The binder covers a patch on an archaeal CBS domain-containing protein where an exposed strand, flanked by proline-containing loops, runs beside a helix with a largely nonpolar face. The binding effects described here come from scoring modelled interfaces, so both structures and outcomes are computed, not measured.

Target sequence: MRNMVPTRTKKRSAASKSATNDVRRITCGLVMSKAHAVADSASVFDIVHAITEHDWDHIFIVDVDGVPMGRIHAVDVLKIIARKSVNRNVAWMHATPATQLIFMPPLSVRASTPLLKAGALMLVHDLNQLPVVDTDGVLLGVVSHSTMSRHLPRFLL

Starting minibinder: MKIRFRKKGNRYTVEIEDEDNGVFAILAFFDDDDDDDDDFEYEIEDDGDLDKFLSKLEGSFLTSEEVKFLLKTVKVLL

Predicted structure:
């Protein structure tokens, strides 16, 4: 004997879809922060100087066209300098290209990229930031885990 | 999803795109060969397309780590 009467009415689909649509409307361009960059001709010394003078926790390396080649985080610089300081001096820092500190393929997103997709890229690659670029690949800004945190209440609505 | 490779000199630029939002992600890889410019694309809709894409990449200039990086990127955006 089968009872065909549906006794449960689900009301979550409309609210769930509305929250998903709101989240998908947030683009990287709407929420990105100012990015900090040096030229690809920069040395390790230039990176240390820029980070320490400005109290930045990261810096991008860009080519002559302003296209990101990679990101250097302040803690990674400190690890390299601490290890190298046993066997080197200031001359080594001036002679060593900053591009030697780049260990991953360059990955960037567009201003039109949904913030959630940028978040997924950060998660799957274990990155805390992504550069945002224009249609020519030129650096415009940065999105980060802190960007996600600032906009998290909108994801819950 | 569309993935477009464009080679200029010793650099490939890889753009990942869908129809709703245009290009989402841009990657770069380096090739030691100074061959002529090149431009090709793949469409990825299912796991079969992914298998064909991966098979093509395994014979390319990319290292296995670069292939893994690119595949992770494609999968999360798919």

The binder's third strand pairs with the target through backbone hydrogen bonds, Ile26 to target Ser108 and Ala28 to target Pro106. Its second helix lays Phe69, Lys72, Thr73, Val76 and Leu77 against the target helix, from Lys117 to His125. Residues numbered above 100 always belong to the target, and all substitutions are in the binder.

## Positions 27, 31 and 73

Changing leucine 27 to isoleucine, aspartate 31 to alanine and threonine 73 to serine gives a mutant that is superior by the score. Ile27 keeps the contact with target Leu107, and loop position 31 makes no steady contact in either form. Ser73 stops touching Leu121 but still hydrogen-bonds to His125. The contacts do not explain the gain, and all three substitutions go forward together.

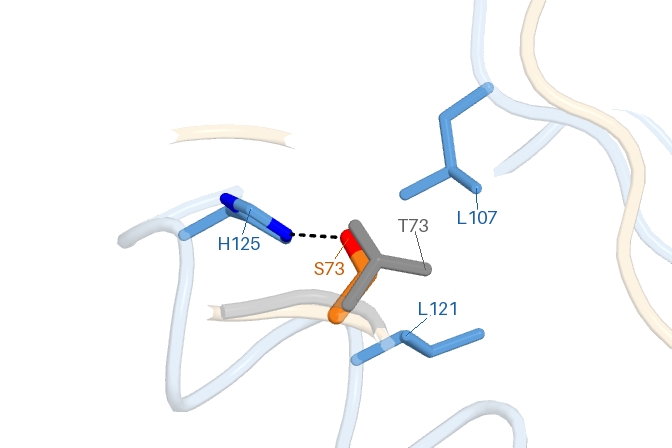
Threonine 73 to serine near Leu107, Leu121 and His125, with the old side chain gray, the new one orange and target residues blue. Throughout, dashed lines are the polar contacts of just the one model drawn; the text counts only contacts that most of the models share.

## Positions 18, 24 and 76

With aspartate 18 to glutamate, phenylalanine 24 to glycine and valine 76 to threonine, the mutant scores as inferior to the best design so far. Glu18 preserves the salt bridge to Lys117, and Thr76 still meets the target helix. Gly24 keeps the backbone hydrogen bond to Thr113 but has no side chain to pack against Thr113 and Lys117. Glycine may also loosen the strand, and new salt bridges to Arg110 evidently do not compensate.

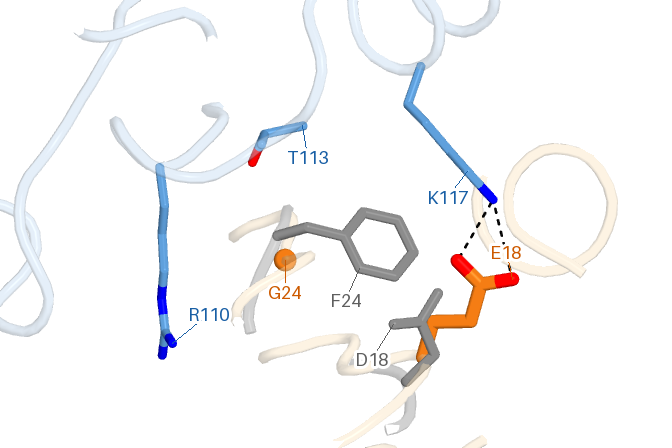
Phenylalanine 24 to glycine and aspartate 18 to glutamate, with target Arg110, Thr113 and Lys117.

## Positions 23, 69 and 77

Valine 23 to glutamine, phenylalanine 69 to glutamine and leucine 77 to tyrosine together are far inferior by the score. Phe69 spans Met104, Pro105, Leu107 and His125, whereas glutamine reaches only the histidine. Tyr77 loses Leu121, and position 23 shifts from Arg110 to Pro114. Lost hydrophobic packing is the likely cost.

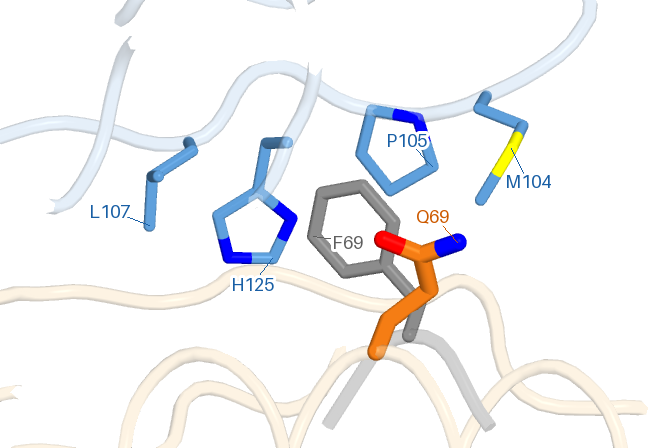
Phenylalanine 69 to glutamine, with target Met104, Pro105, Leu107 and His125.

## Positions 25, 27 and 72

The mutant carrying alanine 25 to arginine, isoleucine 27 to proline and lysine 72 to methionine is much inferior, and the model cannot place it reliably. Ala25 only grazes Ser108, Val109 and Leu121, in a spot that may be too tight for arginine. Proline lacks an amide hydrogen and could distort the pairing strand where Ile27 meets Leu107. Neither effect can be separated from that of Met72.

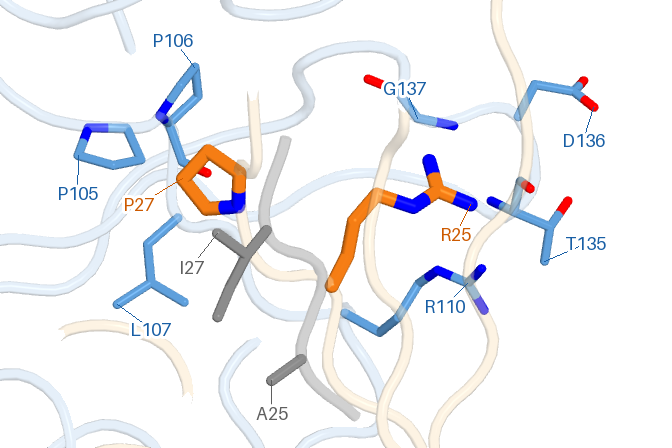
Alanine 25 to arginine and isoleucine 27 to proline, laid onto the earlier pose near target Pro105, Pro106, Leu107 and Arg110.

## Position 24

Phenylalanine 24 to aspartate is superior by the score and joins the best design so far. The backbone hydrogen bond to Thr113 survives, although packing against that residue goes. The aspartate still lies against Lys117 and now forms a salt bridge with it, as binder Asp18 does. A complementary charge appears to suit this lysine better than an aromatic ring.

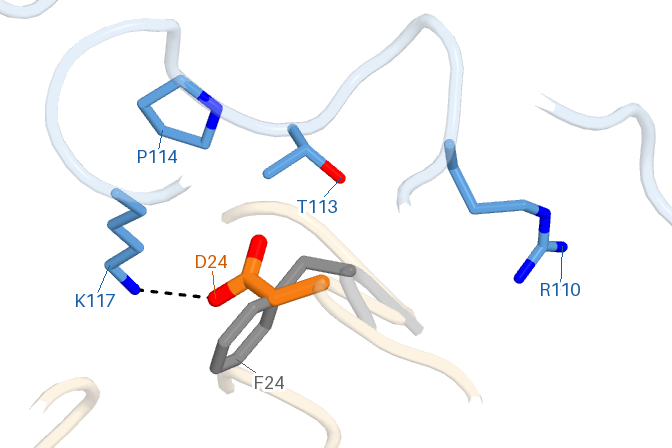
Phenylalanine 24 to aspartate, with target Arg110, Thr113, Pro114 and Lys117.

## Position 21

Asparagine 21 to glycine leaves the score about level, and the asparagine stays. This loop position loses its contact with Pro114, while binder Val23 gains a backbone hydrogen bond to Thr113 and Ile26 reaches Val109. The proline contact seems dispensable, or easily offset.

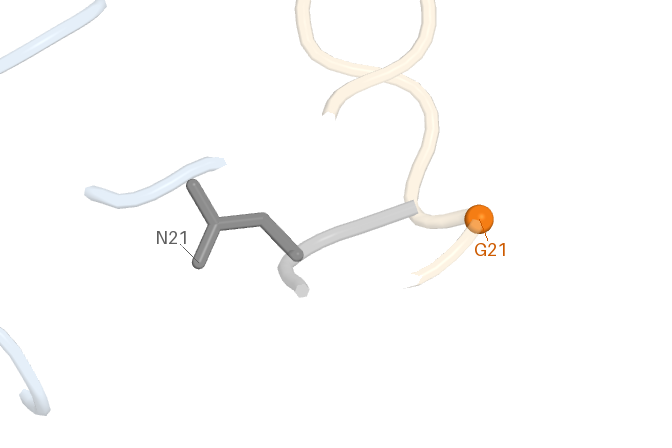
Asparagine 21 to glycine, with the old binder laid onto the new pose and no target residue near enough to draw.

## Position 73

By the score, serine 73 to aspartate is far inferior, and no dependable binding mode emerges. Serine and threonine both offer His125 a neutral hydroxyl. A carboxylate beside Leu107 and Leu121 would probably have to shed water without adequate compensation.

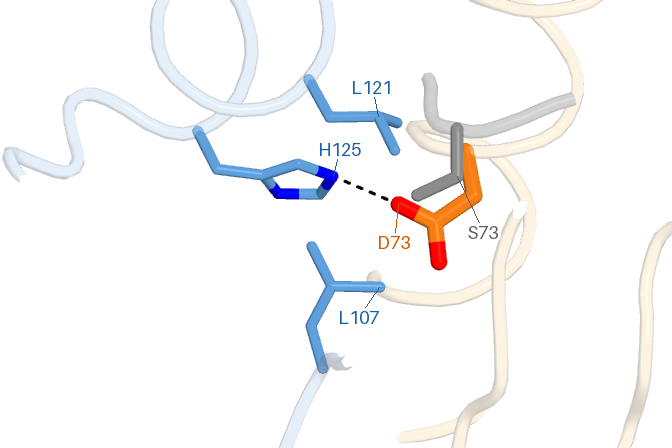
Serine 73 to aspartate, with target Leu107, Leu121 and His125.

## Positions 18, 26 and 77

Combining aspartate 18 to phenylalanine, isoleucine 26 to leucine and leucine 77 to phenylalanine yields a markedly inferior mutant whose position on the target is uncertain. Phe18 cannot form the salt bridge to Lys117, Leu26 alters the residue paired with Ser108, and Phe77 adds bulk where leucine meets Lys117 and Leu121. Any of these could contribute.

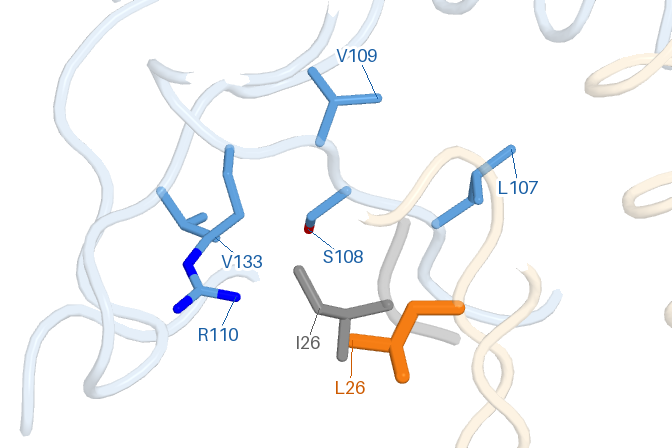
Isoleucine 26 to leucine, laid onto the earlier pose beside target Ser108, Val109, Arg110 and Val133.

## Positions 69, 72 and 76

Phenylalanine 69 to valine, lysine 72 to leucine and valine 76 to tyrosine score as far inferior. Val69 holds Pro105 and His125 but falls short of Met104 and Leu107. Leu72 adds Val124, while Tyr76 loses Leu121. Again, thinner packing at position 69 accompanies a large drop, though the other substitutions may share the cost.

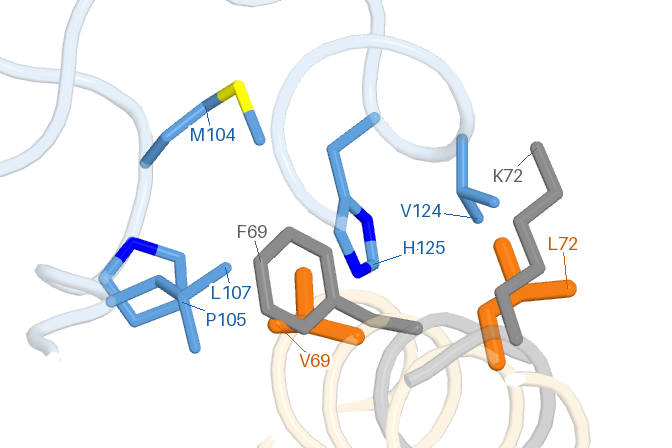
Phenylalanine 69 to valine and lysine 72 to leucine, with target Met104, Pro105, Leu107, Val124 and His125.

## Position 76

Valine 76 to alanine scores essentially the same as the best design so far and is not adopted. Alanine gives up Leu121 yet still touches Ala120 and Val124, so a small nonpolar group seems sufficient here.

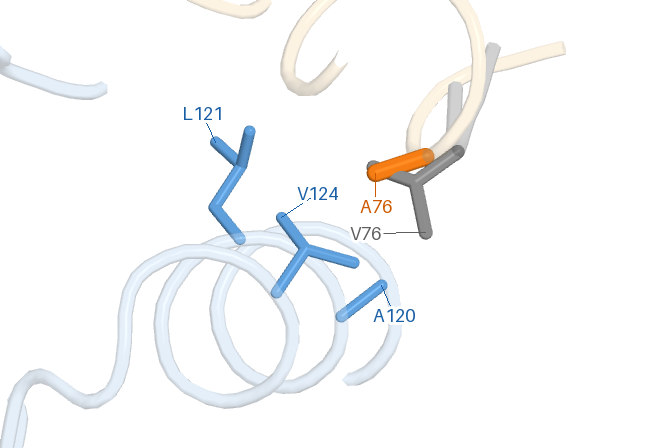
Valine 76 to alanine, facing target Ala120, Leu121 and Val124.

## Position 26

Isoleucine 26 to leucine, on its own, is far inferior by the score, with no trustworthy placement. Ile26 pairs with Ser108 through its backbone and lies against Ser108 and Arg110. The two side chains are isomers, but isoleucine branches at the beta carbon, which favors a strand and may help hold the paired edge in shape. This substitution alone could account for the drop in the earlier mutant containing it.

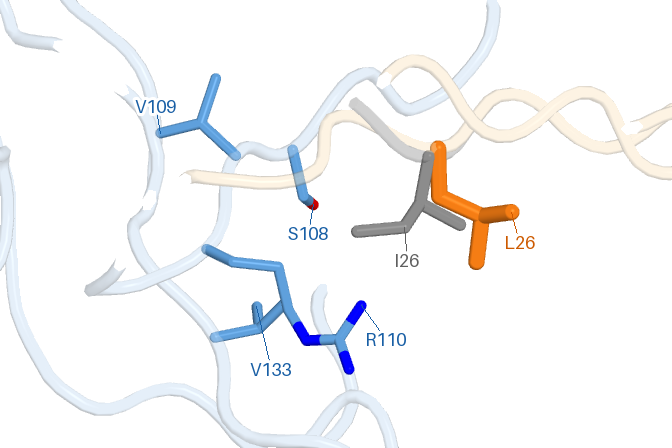
Isoleucine 26 to leucine, laid onto the earlier pose with target Ser108, Val109, Arg110 and Val133.

## Position 21 again

The score makes asparagine 21 to glutamine much inferior. The Pro114 contact disappears, but glycine loses it too without penalty. Farther away, binder Ala28 stops packing on Pro106, and Phe29 and Phe69 leave Pro105. Asparagine and glycine both accommodate turn conformations that glutamine adopts less readily, so an altered loop may shift the whole binder.

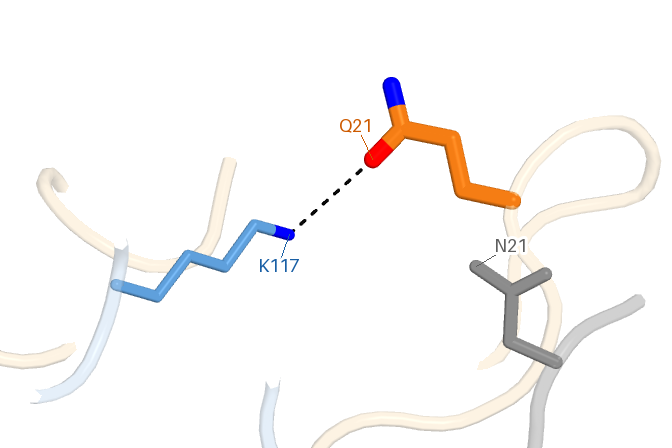
Asparagine 21 to glutamine, with the old binder laid onto the new pose and target Lys117 drawn.

## Positions 72, 76 and 77

Lysine 72 to threonine, valine 76 to methionine and leucine 77 to phenylalanine make an inferior mutant by the score. Met76 and Phe77 keep their predecessors' partners on the target helix, and Thr72 adds Val124. The contacts leave the decline unexplained; crowding or threonine's weaker helix preference might contribute.

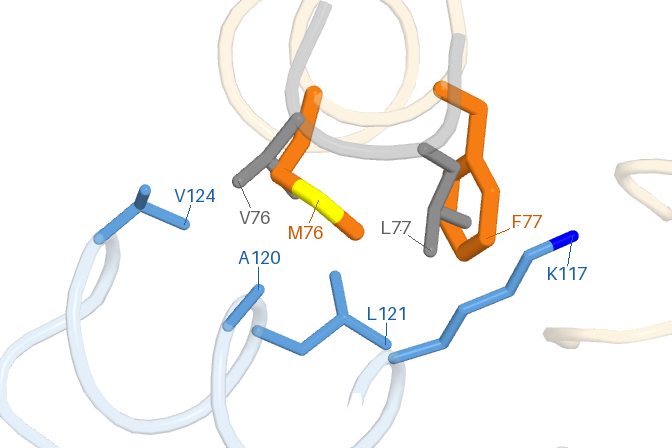
Valine 76 to methionine and leucine 77 to phenylalanine, with target Lys117, Ala120, Leu121 and Val124.

## Position 77

Leucine 77 to arginine scores as greatly inferior. Leucine rests on Leu121 and Lys117, whereas arginine finds no steady partner. Binder Val76 now meets Lys117, and the Asp18 salt bridge to that lysine is lost. Both missing hydrophobic packing and charge repulsion are plausible causes.

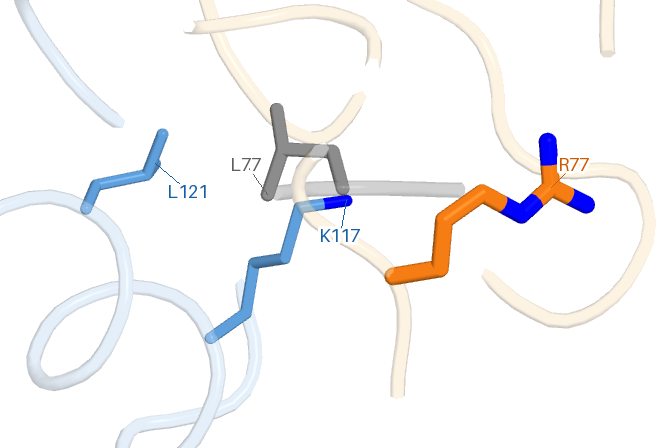
Leucine 77 to arginine, with target Lys117 and Leu121.

## Positions 21, 69 and 72

A mutant with asparagine 21 to aspartate, phenylalanine 69 to tyrosine and lysine 72 to proline is far inferior by the score. Asp21 leaves Pro114, Tyr69 retains only His125, and Pro72 merely brushes Val124. The added hydroxyl may fit the nonpolar patch poorly, but proline could equally disrupt the helix that presents the ring.

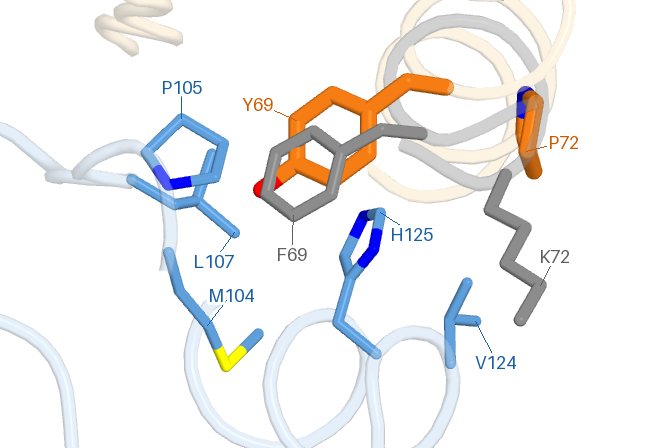
Phenylalanine 69 to tyrosine and lysine 72 to proline, with target Met104, Pro105, Leu107, Val124 and His125.

## Position 77 again

Leucine 77 to glutamate proves far inferior by the score. Despite the nearby Lys117, glutamate makes no lasting contact, and the Asp18 salt bridge goes, as does Ile26's packing on Ser108. Since both charges fare badly, the loss of leucine's hydrophobic packing is the simpler explanation.

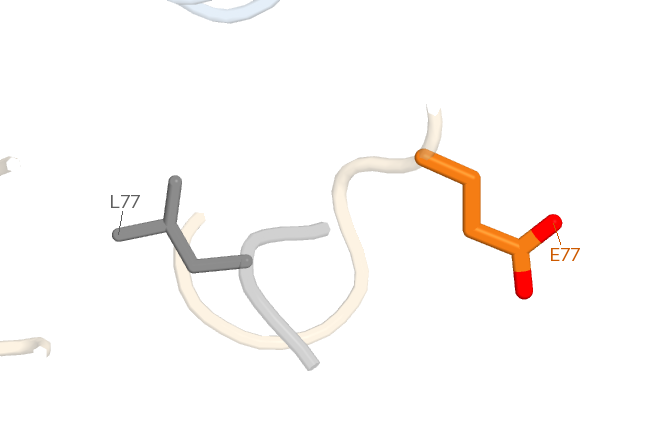
Leucine 77 to glutamate, with the old binder laid onto the new pose and no target residue within drawing range.

## What this target wants

The best design overall carries Asp24, Ile27, Ala31 and Ser73. It is superior to the start by the score, and its interface is predicted with confidence.

Final sequence: MKIRFRKKGNRYTVEIEDEDNGVDAIIAFFADDDDDDDDFEYEIEDDGDLDKFLSKLEGSFLTSEEVKFLLKSVKVLL

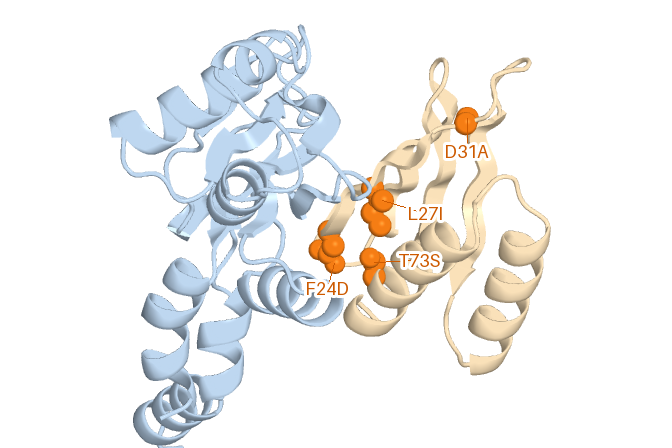
The final complex, with the target pale blue, the binder pale orange and side chains differing from the start as orange spheres.

The predictions favor a binder strand paired with target Pro106 and Ser108, with isoleucine kept at binder position 26 and a nonpolar residue at 27 against Leu107. Aspartate at 24, alongside Asp18, suits the target's Lys117. On the binder helix, they favor leucine at 77 against Leu121, a small neutral hydroxyl at 73 for His125, and valine or alanine at 76. Phenylalanine at 69 covers Met104, Pro105 and Leu107, although its importance is inferred only from combined substitutions.

The changes predicted to weaken binding sharply on their own are leucine at 26, aspartate at 73, either charge at 77, and glutamine at 21, where asparagine or glycine serves. Proline in the contacting strand or helix also looks best avoided, though it appears only alongside other substitutions.